Mutations in a minibinder against a PRC-barrel protein

The target was a PRC-barrel domain-containing protein from Alphaproteobacteria.

Target sequence: MTDVMAKPHQLIASDRVEGTAVRRPNGDRIGHIERLMIDKVTGKVSYAILSFGGFLGMGTNLLPLPWARLTYNTRFEAYQLDIDDEELRHAPSFRADKDFDWGDRSQEAELHRYYGIPPYWGGF

Starting binder sequence: GKYFSALKEFAEEEVAEMKKEYEELGISGKGLVSYFLNEEGRYVEFYFNVSKDRFEVKVGELENSSDEIDFESDDLDETVEFVEEQLKELLQ

In silico complex, binder last:
């Protein structure tokens, strides 16, 4: 039996991020984190992949979200995404049976333009 | 029709989990049960409103979208029938 009282901290294990709910600020559930895209050189999280929707393998949508769009809510133990219905409907997405083409920087640039988040690359 | 039983079972499971989570977290809003979007920009959004204990469905096109609820009911069977009918158009 472990008697140690847990203390608050700001870390989460990467395998616990997967499956964590994504909610609107009012708590309404949108979906969950499917995976993280981590810059393999810097170690920083560049994107979270949101999974939402679908049924019987049809229409499951994966949404790459720049990490800056997410805020962790400790009360809900979930990530918050302040996104209205229209923004969610129009967000760049890809089907669950295909990966986003991470080798195509123009698709990544479109994503950053959509969300208004400066690209993490380009270095100047 | 073709998807009725499977969609009903899926919705039952999602709603049950959603009600449990919302009660535990003190949330009184709504949650997404399922969402569909085709290449032509037609969508179907299937929600459960936990605070009202009612299903809500929105149907539209990205070109002319709105937040108007197109169907609502406290009856799962009626709601699944409506959603399935919309999916026939969306998948064709």
């Amino acid at each position: 039996m472990t008697d140690v009282m847990a203390k608050p901290h700001q870390l989460i294990a990467s395998d616990r991020v997967e499956g964590t709910a994504v909610r609107r600020p009012n708590g309404d559930r949108i979906g969950h984190i499917e995976r993280l895209m981590i810059d393999k050189v810097t170690g920083k999280v560049s994107y979270a992949i949101l999974s939402f929707g679908g049924f019987l393998g049809m229409g499951t949508n994966l949404l790459p979200l720049p990490w800056a769009r997410l805020t962790y809510n400790t009360r809900f133990e979930a990530y918050q995404l302040d996104i209205d219905d229209e923004e969610l409907r129009h967000a760049p997405s890809f089907r669950a049976d295909k990966d986003f083409d991470w080798g195509d920087r123009s698709q990544e640039a479109e994503l950053h333009r959509y969300y208004g988040i400066p690209p993490y690359w380009g270095g100047f | 029709g073709k998807y009725f039983s499977a969609l009903k079972e899926f919705a039952e499971e999602e709603v049950a989990e959603m009600k449990k989570e919302y009660e535990e977290l003190g949330i009184s809003g709504k949650g997404l049960v399922s969402y569909f979007l085709n290449e032509e920009g037609r969508y179907v959004e299937f929600y459960f409103n936990v605070s009202k204990d009612r299903f809500e469905v929105k149907v539209g096109e990205l070109e002319n979208s709105s937040d108007e609820i197109d169907f609502e009911s406290d009856d799962l069977d009626e709601t699944v029938e409506f959603v399935e009918e919309q999916l026939k158009e969306l998948l064709q």

Every structure and change in binding reported here was predicted, and none was measured.

Candidate 1 put arginine in place of the binder's Lys58. Predicted effect on binding: probable improvement. On the third strand, the lysine had formed a salt bridge with target Asp85 while lying near the positive charge of target Arg89, and the arginine did the same. Elsewhere, binder Glu45 was no longer close to the like charge of target Asp85, but binder Asp67 approached target Glu86 and binder Leu91 left target Met58. Arginine's broad guanidinium group may have paired better with the carboxylate, though the contacts did not clearly explain the gain. This design became the baseline.

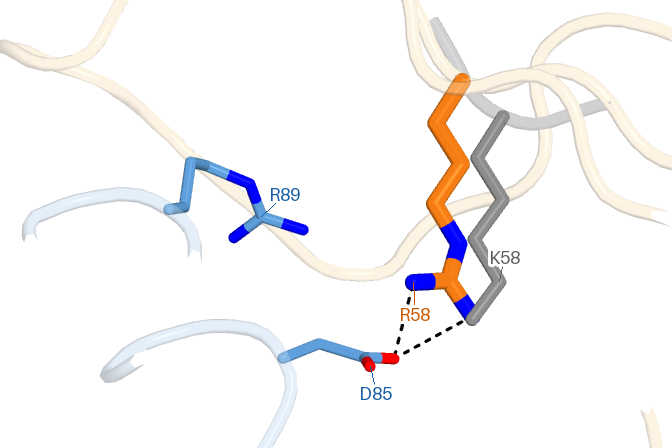
Arginine in place of binder Lys58 beside target Asp85 and Arg89, with the old side chain gray, the new one orange and target residues blue. Here and below, any dashes link polar atoms that lie close in one sampled model; only those that persist from model to model count as bonds in the text.

Candidate 2 had threonine in place of binder Ser34 and asparagine in place of both Tyr47 and Ser65. For this variant, the predicted affinity declined. On the first strand, Thr34 gained a hydrogen bond to the backbone of target Gly54, which the serine had only grazed. On the second, Asn47 lost the tyrosine's faint contact with target Asp85. In the loop, Asn65 gave up a hydrogen bond to target Glu86 and packing against target Arg89. The bridge from binder Arg58 to target Asp85 also disappeared. These losses probably outweighed the new bond, and the baseline stood.

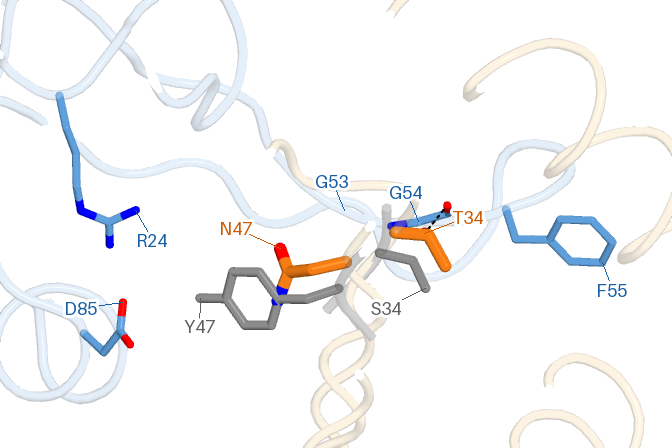
Threonine in place of binder Ser34 and asparagine in place of Tyr47, with target Arg24, Gly53, Gly54, Phe55 and Asp85.

Candidate 3 carried histidine in place of binder Leu62. Once it was introduced, the modelled interaction weakened. This loop leucine had rested against target Arg89 and His90. Histidine kept the packing and backbone hydrogen bond with His90, but traded packing on Arg89 for a hydrogen bond to its backbone. Nonpolar contact with the arginine seemed worth more than the added polar bond, and Leu62 stayed.

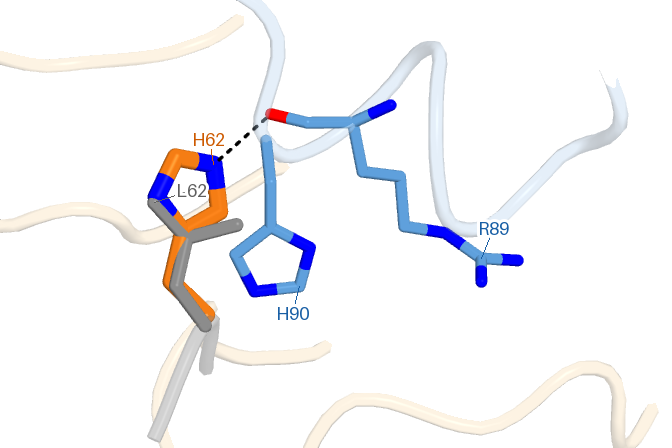
Histidine in place of binder Leu62, with target Arg89 and His90.

Candidate 4 had isoleucine in place of binder Tyr3 and tyrosine in place of Ser65. With these built in, the target was expected to find the binder a looser partner. On the first helix, Tyr3 had covered target Phe55 and Met58, whereas the shorter isoleucine scarcely reached Phe55. Tyr65 leaned on target Glu86 and Arg89 but lacked the serine's hydrogen bond to Glu86. Target Arg89 also gained contact with binder Tyr35 and lost its salt bridge with binder Asp67. Either mutation could have been responsible, and neither was kept.

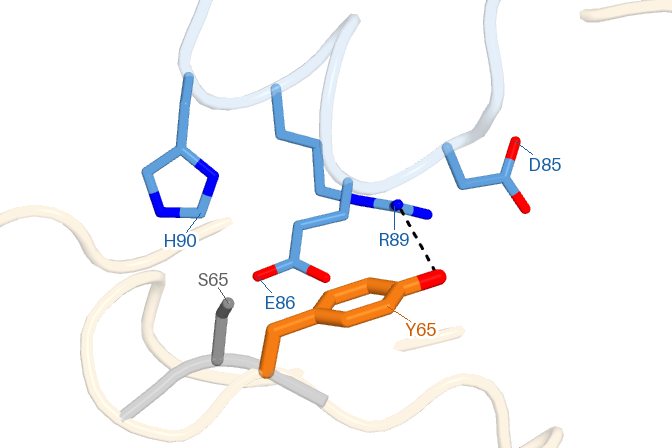
Tyrosine in place of binder Ser65, with target Asp85, Glu86, Arg89 and His90.

Candidate 5, tryptophan in place of binder Phe36, brought no real gain or loss in predicted binding. From the first strand, either ring lay against target Gly54 and Phe55. The site apparently had room for a larger aromatic group but offered it no new partner. The baseline kept phenylalanine.

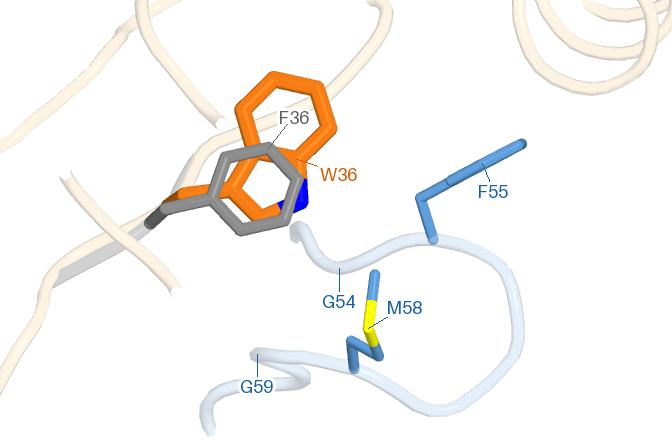
Tryptophan in place of binder Phe36, with target Gly54, Phe55, Met58 and Gly59.

Candidate 6 combined tyrosine in place of binder Phe10, aspartate in place of Glu17 and histidine in place of Asp67. Computed effect on binding: probable impairment. On the first helix, Tyr10 stayed on target Phe55 and added a hydrogen bond to the backbone of target Gly54, while the shorter Asp17 lost a marginal contact with target Arg29. In the loop, His67 made no lasting contact, escaping the like charges of target Asp85 and Glu86 but forfeiting the salt bridge to target Arg89. Binder Glu45 again sat near target Asp85. The altered charge pairing may have been the cost, though no mutation was tested alone. All were discarded.

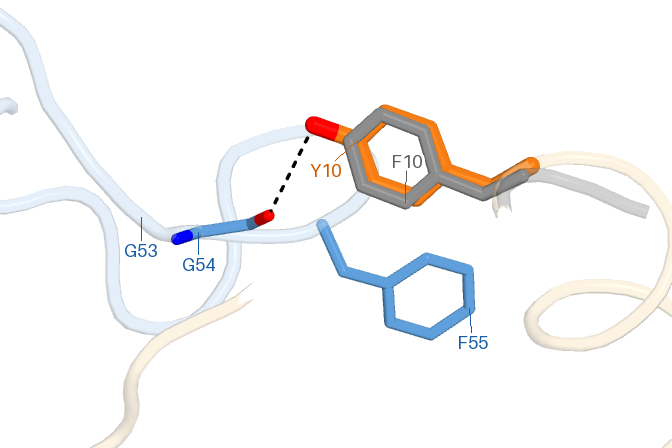
Tyrosine in place of binder Phe10, with target Gly53, Gly54 and Phe55.

Candidate 7 had methionine in place of binder Tyr43 and asparagine in place of Ser66. For this variant, the computed affinity fell sharply. Tyr43, on the second strand, had lain against target Arg89, and the loop backbone at Ser66 had hydrogen-bonded to the same residue. The mutant could not be placed reliably on the target, so there were no new contacts to read. Losing an aromatic face against the arginine was one plausible cause. The baseline was unchanged.

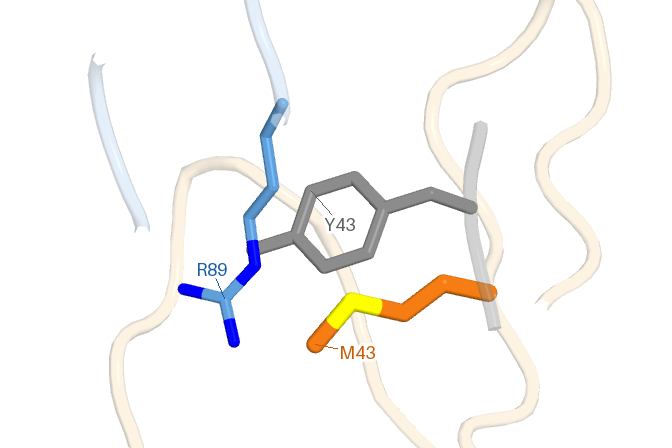
Methionine in place of binder Tyr43, with target Arg89.

Candidate 8 carried valine in place of binder Tyr3, alanine in place of Leu32 and asparagine in place of Ser66. Once these were introduced, the predicted interaction persisted much as before. Val3 held target Met58 but left Phe55. On the first strand, Ala32 still touched target Phe52 and gained a main-chain hydrogen bond with target Arg29. At target Gly54, binder Tyr35 lost its main-chain bond while binder Phe10 gained packing, so gains and losses may have cancelled. Asn66 preserved the backbone bond to target Arg89, which pointed to the loss of Tyr43 as the likelier trouble in candidate 7. Nothing was carried forward.

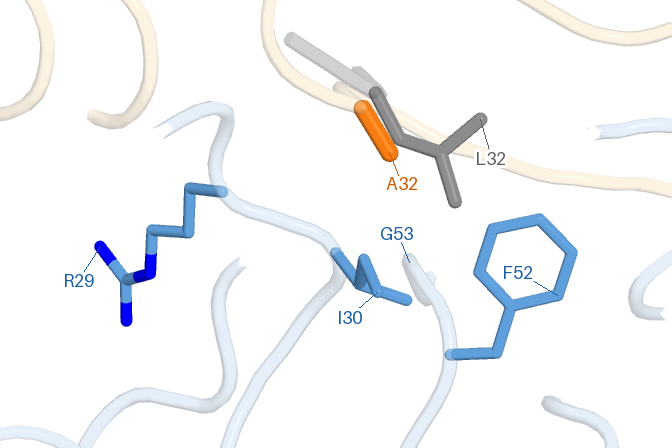
Alanine in place of binder Leu32, with target Arg29, Ile30, Phe52 and Gly53.

Candidate 9 put asparagine in place of binder Lys30. With this mutation, the target was predicted to find the binder an essentially unchanged partner. This first-strand position bonded to target Asp28 through its backbone, which asparagine could supply as well as lysine. Binder Leu91 regained contact with target Met58 without evident benefit, and Lys30 remained.

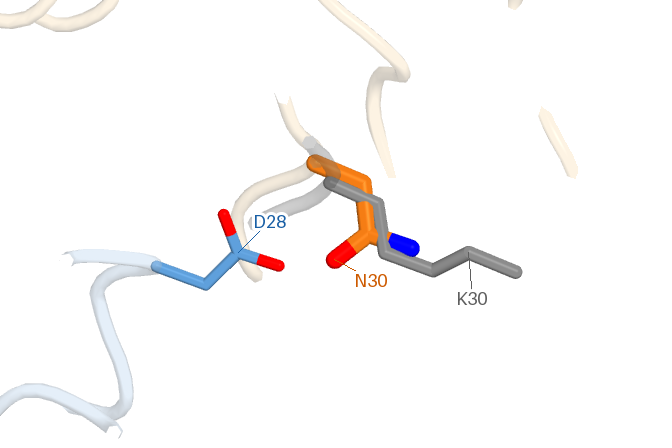
Asparagine in place of binder Lys30, with target Asp28.

Candidate 10, leucine in place of binder Tyr35 and glutamine in place of Tyr43, was one to drop: it was predicted to bind far worse. Tyr35, on the first strand, had nestled against target Phe52 and Asn61 and paired its backbone with target Gly54, while Tyr43 had supported target Arg89. No trustworthy arrangement of the complex emerged. Replacing Tyr43 had again coincided with a large loss, which suggested that its ring mattered, although the share due to Leu35 could not be separated.

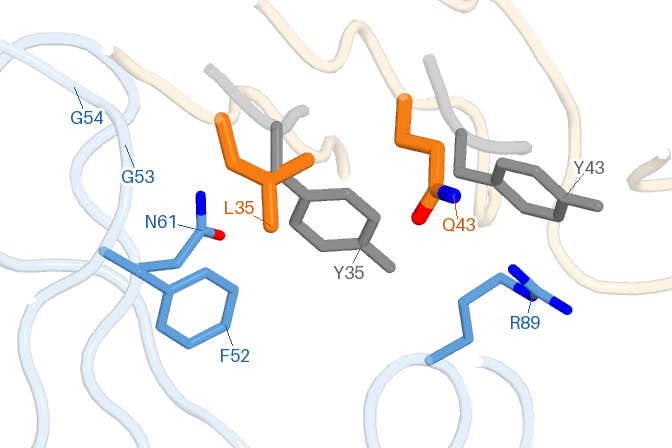
Leucine in place of binder Tyr35 and glutamine in place of Tyr43, with target Phe52, Gly53, Gly54, Asn61 and Arg89.

Candidate 11 had isoleucine in place of binder Glu14 and leucine in place of Met18. Modelled effect on binding: probable improvement. Both sat on the first helix. Ile14 surrendered a salt bridge with target Arg29 and made no stable contact, but Leu18 settled against that arginine, which methionine had only brushed. Binder Tyr35 shifted its backbone pairing from target Gly54 to Gly53 and left target Asn61, and binder Phe36 reached target Met58. The added packing may have more than repaid the lost bridge, since exposed charge pairs compete with water. Neither mutation could be credited alone, and both joined Arg58 in the baseline.

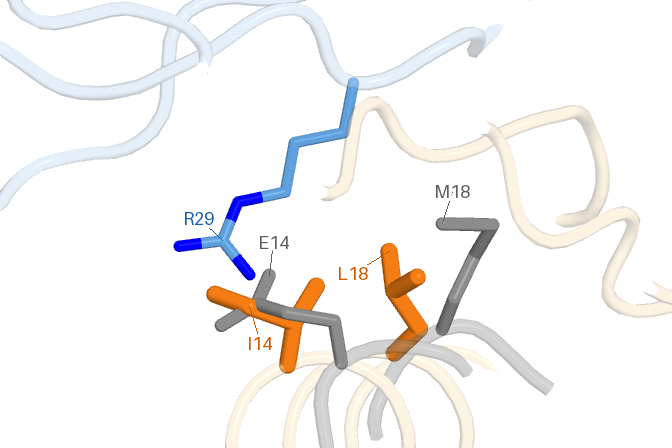
Leucine in place of binder Met18 and isoleucine in place of Glu14, with target Arg29.

Candidate 12 put tyrosine in place of binder Lys30. For this variant, the modelled affinity declined. The backbone bond to target Asp28 survived, but a main-chain bond with target Arg29, present in the new baseline, did not. Binder Ile27 also came away from target Phe76, although binder Tyr35 gained packing and a hydrogen bond at target Asn61. Since asparagine had been tolerated on the earlier baseline, a bulky ring disturbing the strand seemed a likelier cause than the missing charge. Lysine was retained.

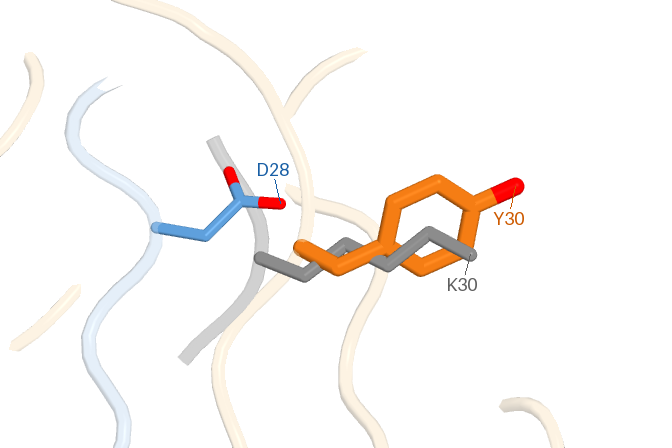
Tyrosine in place of binder Lys30, with target Asp28.

Candidate 13 combined tyrosine in place of binder Glu21, arginine in place of Lys30 and asparagine in place of Leu62. Once they were introduced, the computed interaction weakened greatly. Glu21, on the first helix, had bridged target Arg23 and Arg29, whereas tyrosine only skimmed target Arg23, Phe76 and Glu77. Arg30 kept its backbone bonds and added salt bridges to target Asp28 and Asp85, but came near the positive target Arg24. Asn62 still met target Arg89 and His90. That arginine gained a hydrogen bond from binder Ser65 and lost its bridge to binder Asp67. Removing the acid at position 21 was a reasonable suspect, but it was not isolated. The baseline stood.

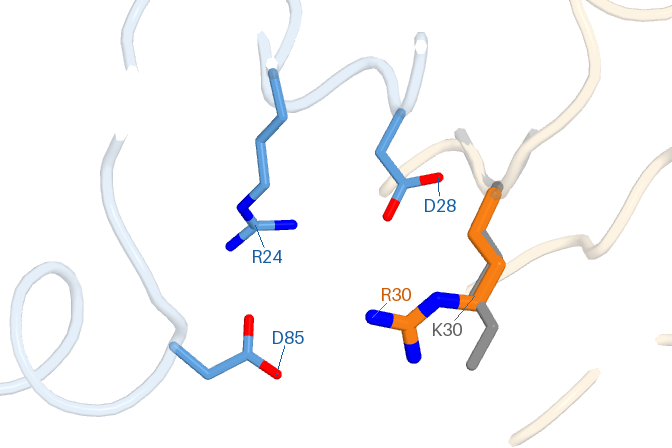
Arginine in place of binder Lys30, with target Arg24, Asp28 and Asp85.

Candidate 14 carried lysine in place of binder Leu25. With it built in, the target was expected to find the binder much the same partner. Near the end of the first helix, leucine's contact with target Phe76 gave way to a salt bridge with target Glu77, and the backbone of binder Gly26 bonded to target Arg75. Against that, binder Glu21 lost its bridge to target Arg29 and binder Ile27 left target Gly27. The exchange appeared even, and the baseline did not change.

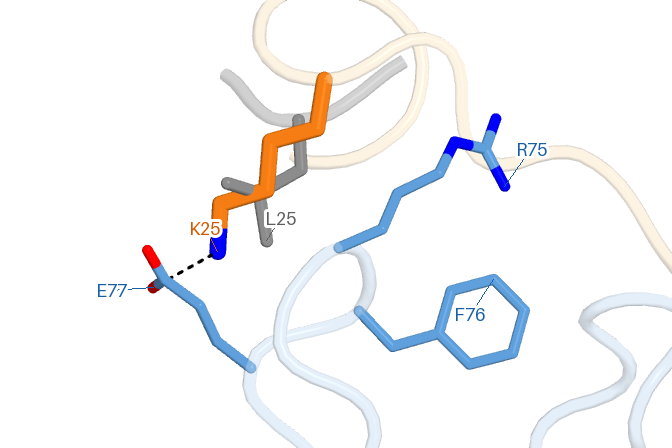
Lysine in place of binder Leu25, with target Arg75, Phe76 and Glu77.

Candidate 15, methionine in place of binder Ser34, gave neither a clear gain nor a clear loss in computed binding. Like serine, methionine only grazed target Gly53 and Phe55, so its extra length seemed to go unused. Nearby, binder Tyr35 picked up target Asn61 and binder Phe36 reached target Gly59, to no apparent advantage. Serine stayed.

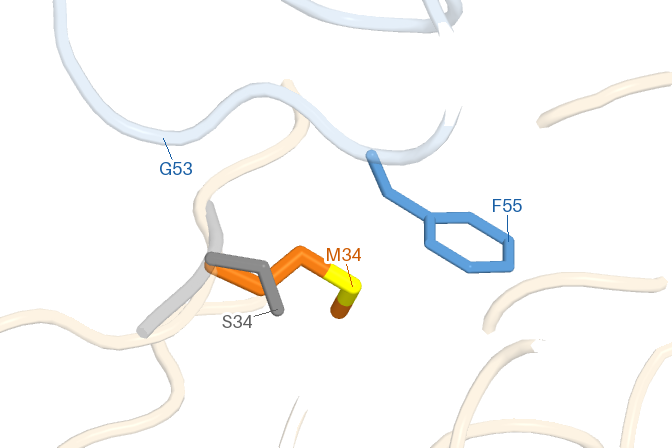
Methionine in place of binder Ser34, with target Gly53 and Phe55.

Candidate 16 had lysine in place of binder Leu25, glutamate in place of Leu37 and methionine in place of Glu45. Predicted effect on binding: probable improvement. Lys25 again traded target Phe76 for a bridge to Glu77, and Glu37, on the first strand, remained as peripheral as the leucine. On the second strand, Met45 replaced a salt bridge to target Arg89 with packing across both Asp85 and Arg89. Binder Tyr47 gained a hydrogen bond to target Arg24, and binder Lys30 and Phe36 settled against target Asp28 and Gly59, respectively. Because Lys25 alone had been neutral, the gain probably needed at least one of the other mutations. An uncharged methionine might suit a spot bordered by opposite charges, but it was not tested separately. All three were kept.

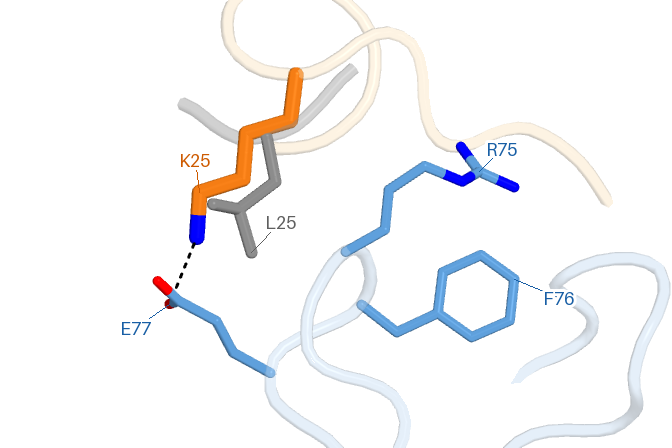
Lysine in place of binder Leu25 in candidate 16, with target Arg75, Phe76 and Glu77.

Candidate 16 was the best design overall and was predicted to bind far better than the starting binder, with a confidently modelled interface. Its accumulated mutations were Ile14, Leu18, Lys25, Glu37, Met45 and Arg58.

Final binder sequence: GKYFSALKEFAEEIVAELKKEYEEKGISGKGLVSYFENEEGRYVMFYFNVSKDRFEVRVGELENSSDEIDFESDDLDETVEFVEEQLKELLQ

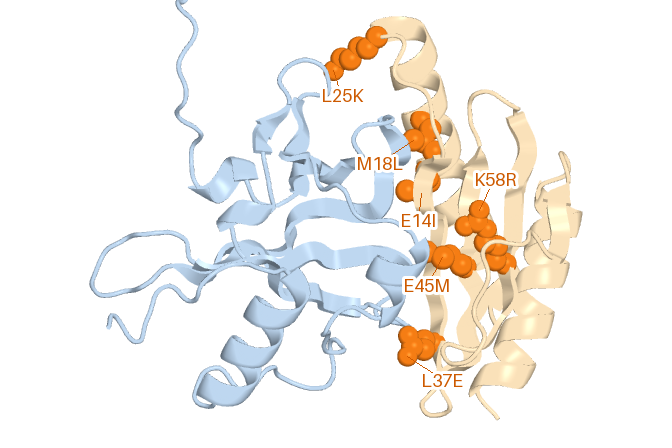
The whole final complex, with the target pale blue, the binder pale orange and side chains that differ from the start as orange spheres.

The predictions favored nonpolar and aromatic cover for the target's Phe52, Phe55 and Met58, supplied by binder Tyr3, Ala6, Leu7, Phe10, Leu32, Tyr35 and Phe36, with the first strand pairing its backbone to target Arg29 and Gly53. Around target Arg23 and Arg29, they favored an acid at binder position 21 and leucine at 18, the latter tested only alongside Ile14. Around target Asp85 and Arg89, they favored arginine at binder position 58, the only gain traced to a single mutation, with packing from Tyr43, Met45 and Leu62 and a salt bridge from Asp67. Extra bulk at binder positions 34 and 36 bought nothing. The predictions argued against histidine at 62 and tyrosine at 30, and most strongly against combinations that removed Tyr43, with or without Tyr35, or removed Glu21.